Target, a DUF1573 domain-containing protein from Flavobacteriaceae: MKRLFYILLLLSIVGCSVRKHQLNTNDLSNSSIYDFGITKKAESLRATFVLKNTFDNPINLYKVATSCKCVKAELNKTKLKPDESTKVNVTFNTEGLKGLQKKVITIETDNPHNKYLQFYIKTEIID

Starting nanobody, numbered sequentially along the chain: QVQLVESGGGLVQPGRSLRLSCAASGYPFRFFYLAWYRQAPGKQRELVASIDSDGNTDYADSVKGRFTISRDNGKNTVYLQMNSLKPEDTAVYYCNVGGLDYWGQGTQVTVSS

Computed backbone of the complex, before any changes:
Amino acid sequence: MKRLFYILLLLSIVGCSVRKHQLNTNDLSNSSIYDFGITKKAESLRATFVLKNTFDNPINLYKVATSCKCVKAELNKTKLKPDESTKVNVTFNTEGLKGLQKKVITIETDNPHNKYLQFYIKTEIID
Amino acid sequence: QVQLVESGGGLVQPGRSLRLSCAASGYPFRFFYLAWYRQAPGKQRELVASIDSDGNTDYADSVKGRFTISRDNGKNTVYLQMNSLKPEDTAVYYCNVGGLDYWGQGTQVTVSS
């Protein structure tokens, strides 16, 4: 009983951490923001997102572009059937930046109603 | 479909100025950083200048103080003002949107007496 209880706790903690970076294609909007929180100068911030195709049709992800050279974003896989996922690996270099920073990542698709999928990253940089 | 059209290149004497333009269709520039690259014969394409969506700029050391990048999001256009041109600035110049692998034909700049 007590040993089974500890195993369930460990599994739930791991599961919660993975869900922090989930992106669903239907839910992407201007309000889809990942916050790195308060950070110090000249850091290389990294996050991996799981982008799930929650549309009813397959989707091609053509290109990933950013609002700043300070942000790089890479896709592991560019063709997604419904319910398939890819990783979006994001690096945000804050060198030379100050204060509140908000950047947009844009993914171009072949979906005629959702040609651009967008999400934001942000941080507040302190000295 | 993305089309990039660079213009404003030409043959000029050292010390003169040129202004390059790049217009694009199909991409709303306001979400992307913009850049100018150049490629001289037999050399790799190199970054010359960039401007992010907030208007922050960065320049290669070889052009700093002589070149100015600017953007007009309303016209979906990026500019490169090139002052005090030198023979070493001779190259084909390319614009770039958000690091995407879309390239136009470029515009030739030749600085020669």

All structures and binding effects here were predicted by computation, not measured.

### Step 1: Y33E + G98A

The binder's Y33, in CDR1, lay against target S67, C68 and K69 and shared a backbone hydrogen bond with T66. G98, in CDR3, only grazed target V64, A65 and T66. With these swaps, predicted binding was reduced, and the start remained the current lead. No reliable pose emerged, but losing the ring's broad surface was a plausible cause.

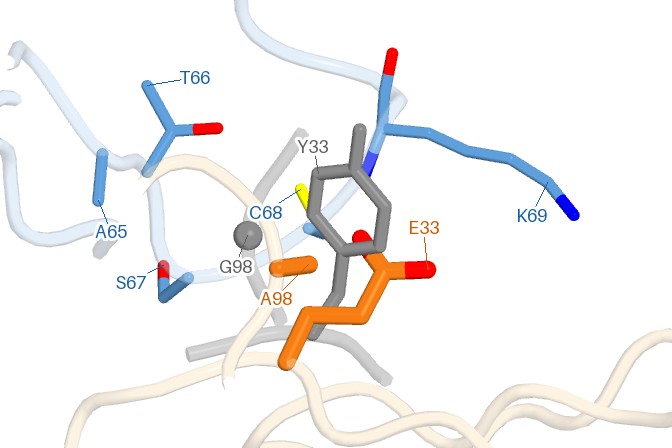
Y33E + G98A near target A65 to K69, with old side chains gray, new ones orange and target residues blue. The close-ups each come from a single predicted structure, whose polar contacts are dashed; some don't hold up in repeat predictions, and the text doesn't count them.

### Step 2: F32D + S53Y

F32 in CDR1 rested on target A65 and T106, while S53 in CDR2 bonded backbone to backbone with target S67. Predicted affinity fell far below the current lead's, with no dependable pose. Aspartate may have put a charge on a largely nonpolar patch, or tyrosine may have crowded the backbone pairing.

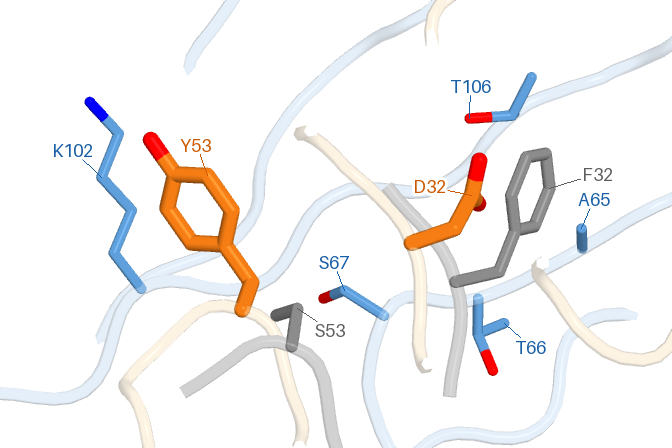
F32D + S53Y near target A65, S67 and T106.

### Step 3: G98L + Y102T

G98 hardly reached the target, whereas Y102 in CDR3 leaned on target K63 and hydrogen-bonded to E108. The pair was predicted to be about neutral and was not kept.

The pose shifted. L98 brushed target A65, T102 hydrogen-bonded to target Y116, and binder V2 and F31 picked up target Y116 and Y120, respectively. F32 lost its packing and Y33 its bond to T66, so gains and losses probably cancelled.

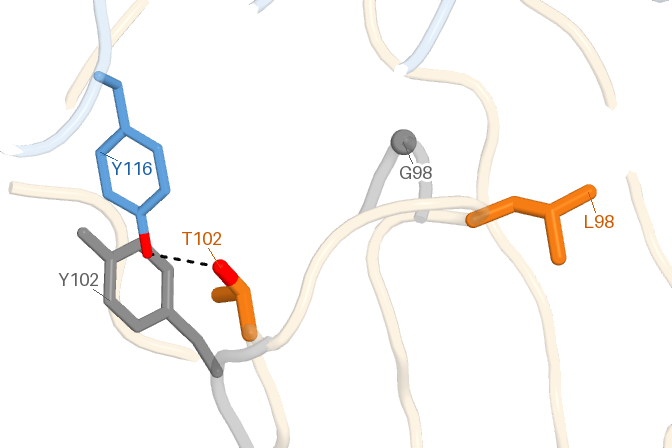
G98L + Y102T near target Y116, with the old binder laid onto the new pose.

### Step 4: D52R + Y102N

D52 in CDR2 sat against target C68, and Y102 contacted target K63 and E108. Binding dropped sharply in the model, which found no convincing pose. Since another small polar residue had been tolerated at 102, I would suspect the arginine, a positive charge near target K69 and K103.

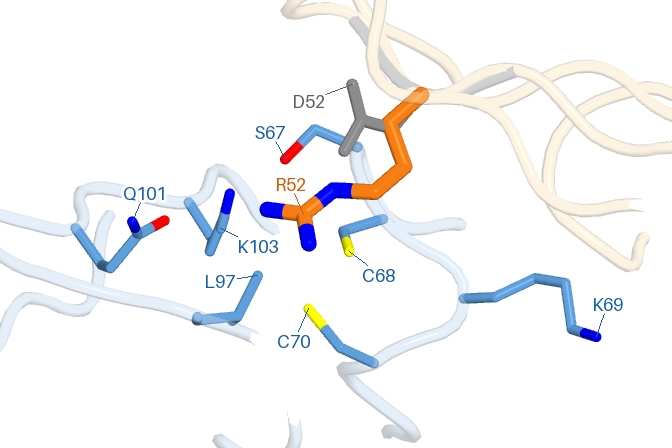
D52R near target C68, K69 and K103, with the variant laid onto the earlier pose.

### Step 5: Y33W + D52Y

Y33 covered target S67 to K69, and D52 touched C68. With both swapped, binding was expected to weaken. W33 covered the same residues and Y52 reached both C68 and K69, but the backbone bond to target T66 disappeared. The added bulk may have pushed the backbones apart.

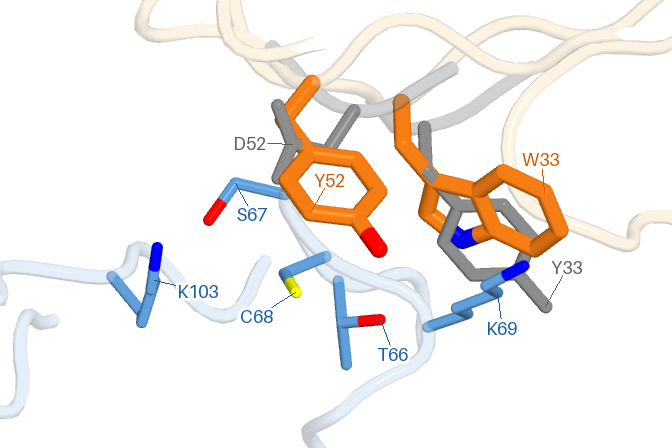
Y33W + D52Y near target T66 to K69 and K103.

### Step 6: S53A + L100I

S53 paired with the backbone of target S67, and L100 in CDR3 lay on target K63 and A65. Predicted affinity rose, and this variant became the current lead.

A53 kept the backbone bond and also packed against S67. I100 held leucine's contacts, and binder G98 gained a backbone hydrogen bond with target T66. Subtle changes of shape apparently seated the loops better, though neither swap could be credited alone.

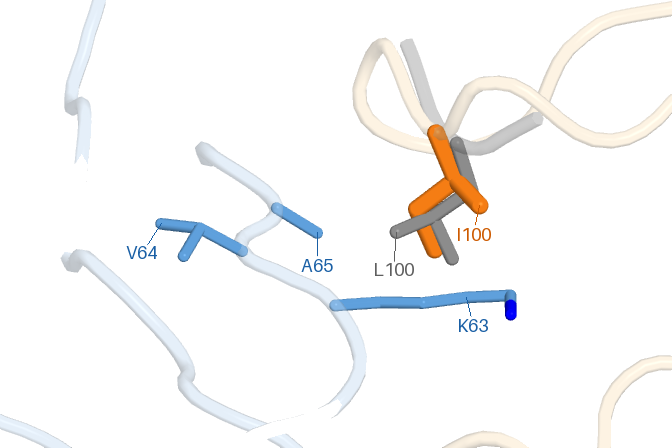
L100I beside target K63, V64 and A65.

### Step 7: P28G + F31L

In CDR1, P28 rested on target Y116, and F31 on target V104 and Q118. These swaps were predicted to cost a great deal of affinity. G28 made no lasting contact, L31 kept only V104, and binder G26 lost its backbone bond to Y116. Glycine probably loosened a loop that proline had stiffened, while leucine covered less surface than the ring.

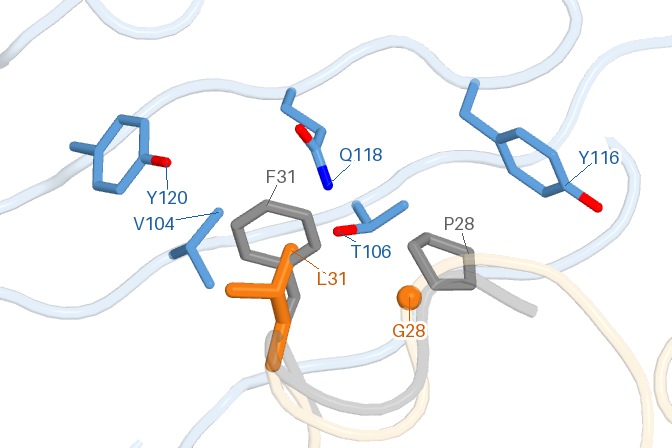
P28G + F31L near target V104, Y116 and Q118.

### Step 8: S50R + I100V

S50 in CDR2 touched target K69, and I100 lay on target K63 and A65. Modelled binding dropped. R50 still touched K69 but brought two positive charges together, a likely penalty. V100 kept both partners, yet binder L47 came off K69 and the G98 bond to T66 was lost.

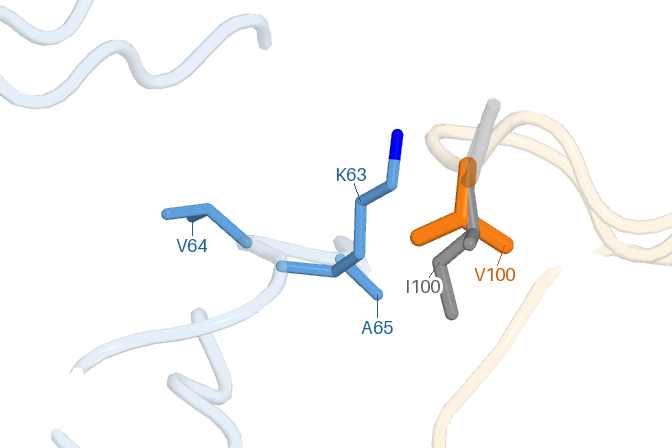
I100V beside target K63, V64 and A65.

### Step 9: P28M + Y33V

P28 contacted target Y116, and Y33 spanned target T66 to K69. With these swaps, predicted binding was greatly reduced and no pose could be trusted. Both rings were gone, so the loop may have lost rigidity and contact surface together.

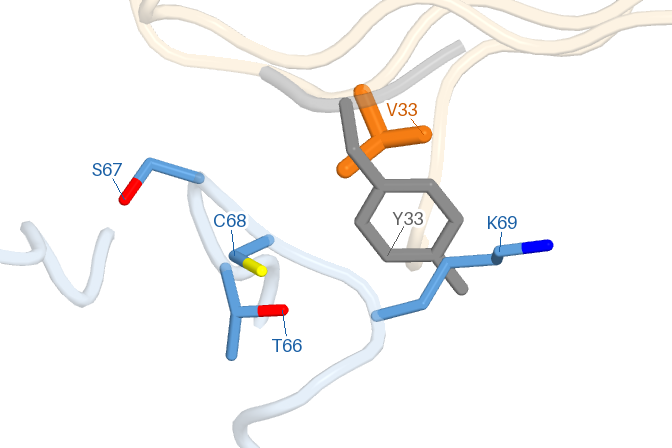
Y33V beside target T66 to K69.

### Step 10: S50Y + D52M

S50 and D52 touched target K69 and C68, respectively. Computed affinity ended up far below the current lead's. There was no reliable pose to inspect, but two larger side chains may not have fitted against this target loop.

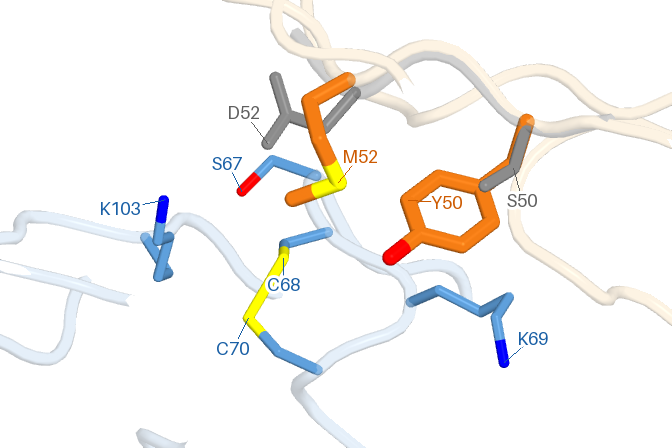
S50Y + D52M near target C68, K69 and K103, with the variant laid onto the earlier pose.

### Step 11: F31L + A53F

F31 covered target V104 and Q118, and A53 sat against target S67. The pair was predicted to be strongly affinity-reducing and gave no credible pose. Each swap echoed an earlier loss, the leucine from step 7 and a ring at 53 from step 2, so either could have been responsible.

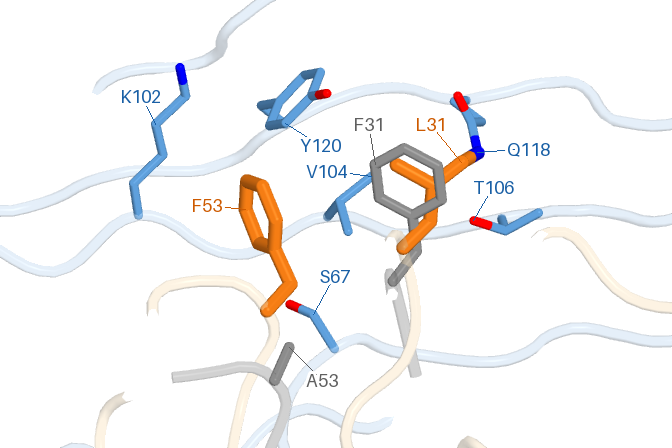
F31L + A53F near target S67, V104 and Q118.

### Step 12: A53Q + I100Q

A53 contacted target S67, and I100 contacted target K63 and A65. Binding fell steeply in the model, again without a dependable pose. Long, polar glutamines were presumably poor substitutes for compact nonpolar side chains.

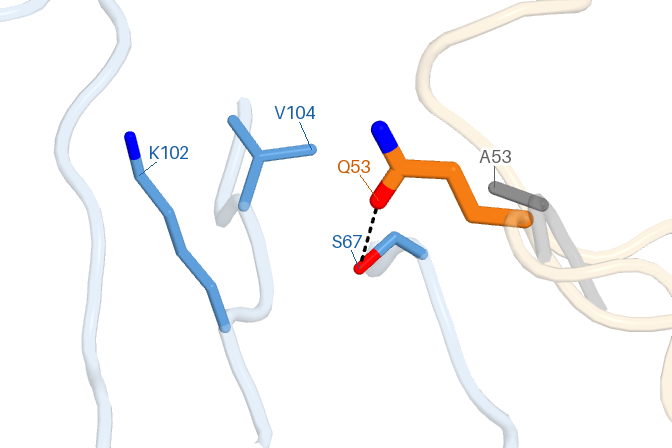
A53Q near target S67, K102 and V104.

### Step 13: P28F + Y33R

P28 lay on target Y116, and Y33 on target S67 to K69. After these swaps, expected binding was much weaker and the pose was unresolved. Arginine may have been repelled by K69, and phenylalanine could not restrain the backbone as proline does.

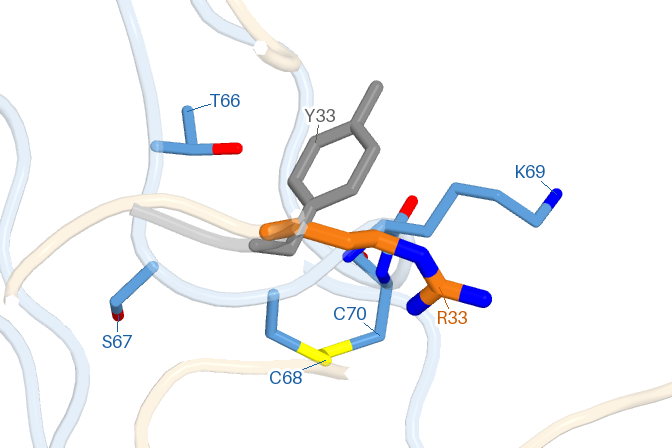
Y33R near target T66 to C70, with the variant laid onto the earlier pose.

### Step 14: D52Q + G98R

D52 touched target C68, and G98 bonded to the backbone of target T66. Predicted affinity stood far below the current lead's, with no trustworthy pose. Arginine likely obstructed that close backbone approach, and glutamine removed a negative charge near target lysines.

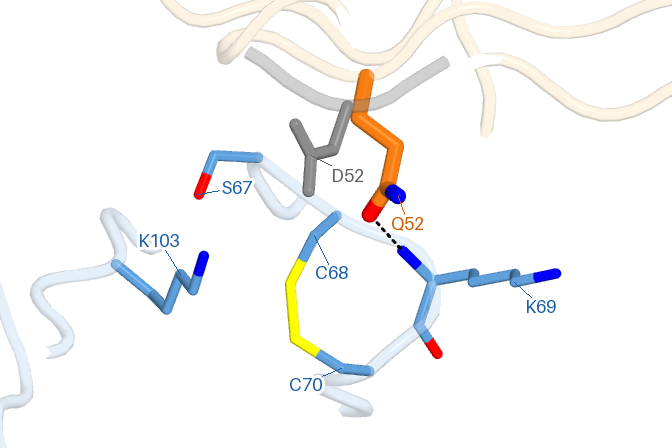
D52Q near target C68, K69 and K103.

### Step 15: F32L + Y33F

F32 packed against target A65 and T106, while Y33 covered target S67 to K69 and bonded to T66. The pair was predicted to enhance affinity and became the current lead.

F33 preserved all of tyrosine's contacts, suggesting that the hydroxyl was dispensable. L32 only skimmed target A65, T66 and S67, but binder Y27 gained packing on target K63 and A65 and a hydrogen bond to K63's backbone. The smaller leucine may have made room for Y27, though the swaps were not tested separately.

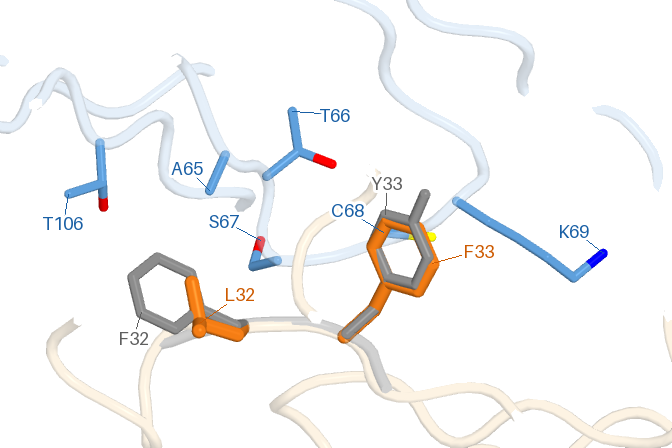
F32L + Y33F near target A65 to K69 and T106.

### Step 16: Y27W + G98H

Y27 in CDR1 bonded to target K63's backbone and packed against K63, A65, T106, E108 and Y116. G98 bonded to target T66. Modelled binding dropped heavily.

W27 kept the packing but, lacking the hydroxyl, lost the hydrogen bond. H98 touched K69, both backbone bonds to T66 vanished, and binder L47 and S50 came off K69. Histidine may have wedged that region open.

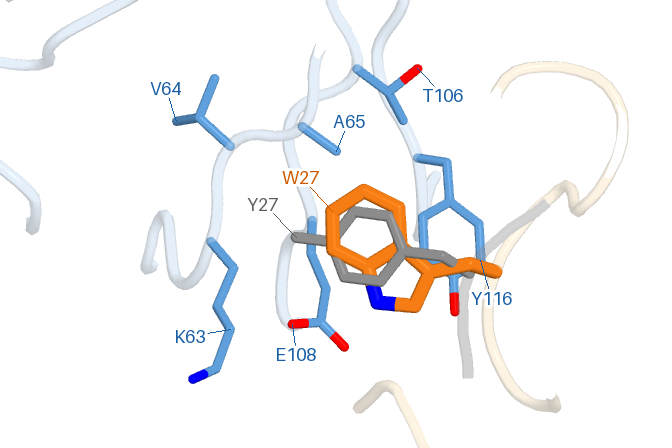
Y27W among target K63, A65, T106, E108 and Y116.

### Step 17: P28I + D52F

P28 now rested on both target T106 and Y116, and D52 on target C68. With these swaps, predicted binding was greatly reduced. The nanobody took a different pose, with I28 making no stable contact and F52 on target K102, V104 and Y120. That new patch apparently could not replace the original fit.

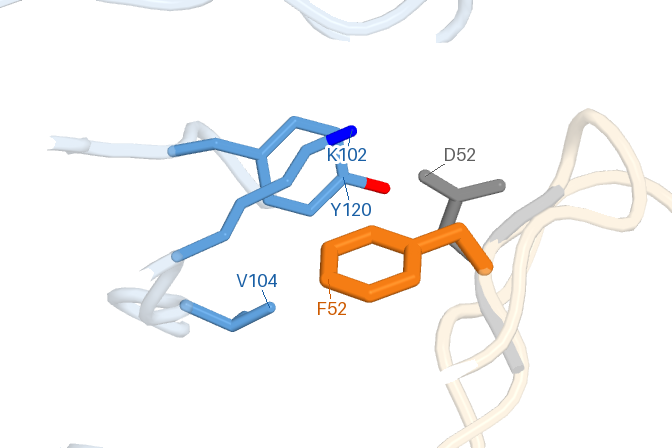
D52F near target K102, V104 and Y120, with the old binder laid onto the new pose.

### Step 18: F31R + S50N

F31 covered target V104 and Q118, and S50 touched target K69. Computed affinity came out far below the current lead's. The pose changed, and neither new residue held a contact. Losing the ring on V104 plausibly removed an anchor, though the asparagine may have contributed.

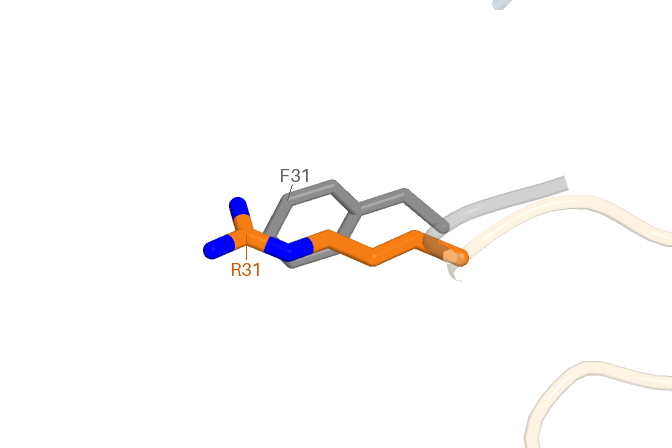
F31R with the old binder laid onto the new pose, where no target residue is close enough to draw.

### The best design

The best design came from step 15 and carried F32L + Y33F + S53A + L100I. It was predicted to bind far better than the start, with moderate confidence in the interface.

Final sequence: QVQLVESGGGLVQPGRSLRLSCAASGYPFRFLFLAWYRQAPGKQRELVASIDADGNTDYADSVKGRFTISRDNGKNTVYLQMNSLKPEDTAVYYCNVGGIDYWGQGTQVTVSS

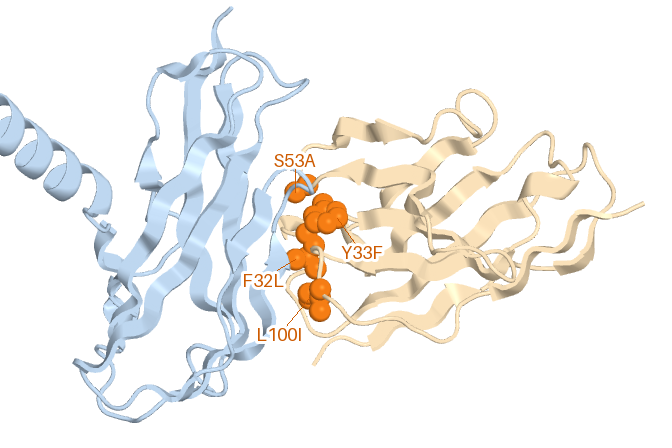
The final complex, with the target pale blue, the binder pale orange and the changed side chains as orange spheres.

### What this target wants

The predictions favored close backbone pairing along the target's strand and adjoining loop: binder F33 and G98 with T66, and binder A53 with S67. That suggested a six-membered aromatic ring at 33, alanine at 53 and glycine at 98. Leucine at 98 broke even only in a shifted pose.

On the target's strands, they favored binder Y27 for its ring and hydroxyl, P28 against T106 and Y116, and F31 over V104 and Q118. Medium-sized aliphatic residues suited binder positions 32 and 100, with isoleucine at 100 lying on K63 and A65.

Around the target's lysines, they favored small or acidic residues. Binder S50 and D52 stayed, while the untested D54 and D58 formed salt bridges with target K103 and K69, respectively.

They disfavored positive charge near K69, bulk at 50, 52 or 53, and replacing P28 or F31. Every swap came in a pair, so these preferences for single positions remain inferences.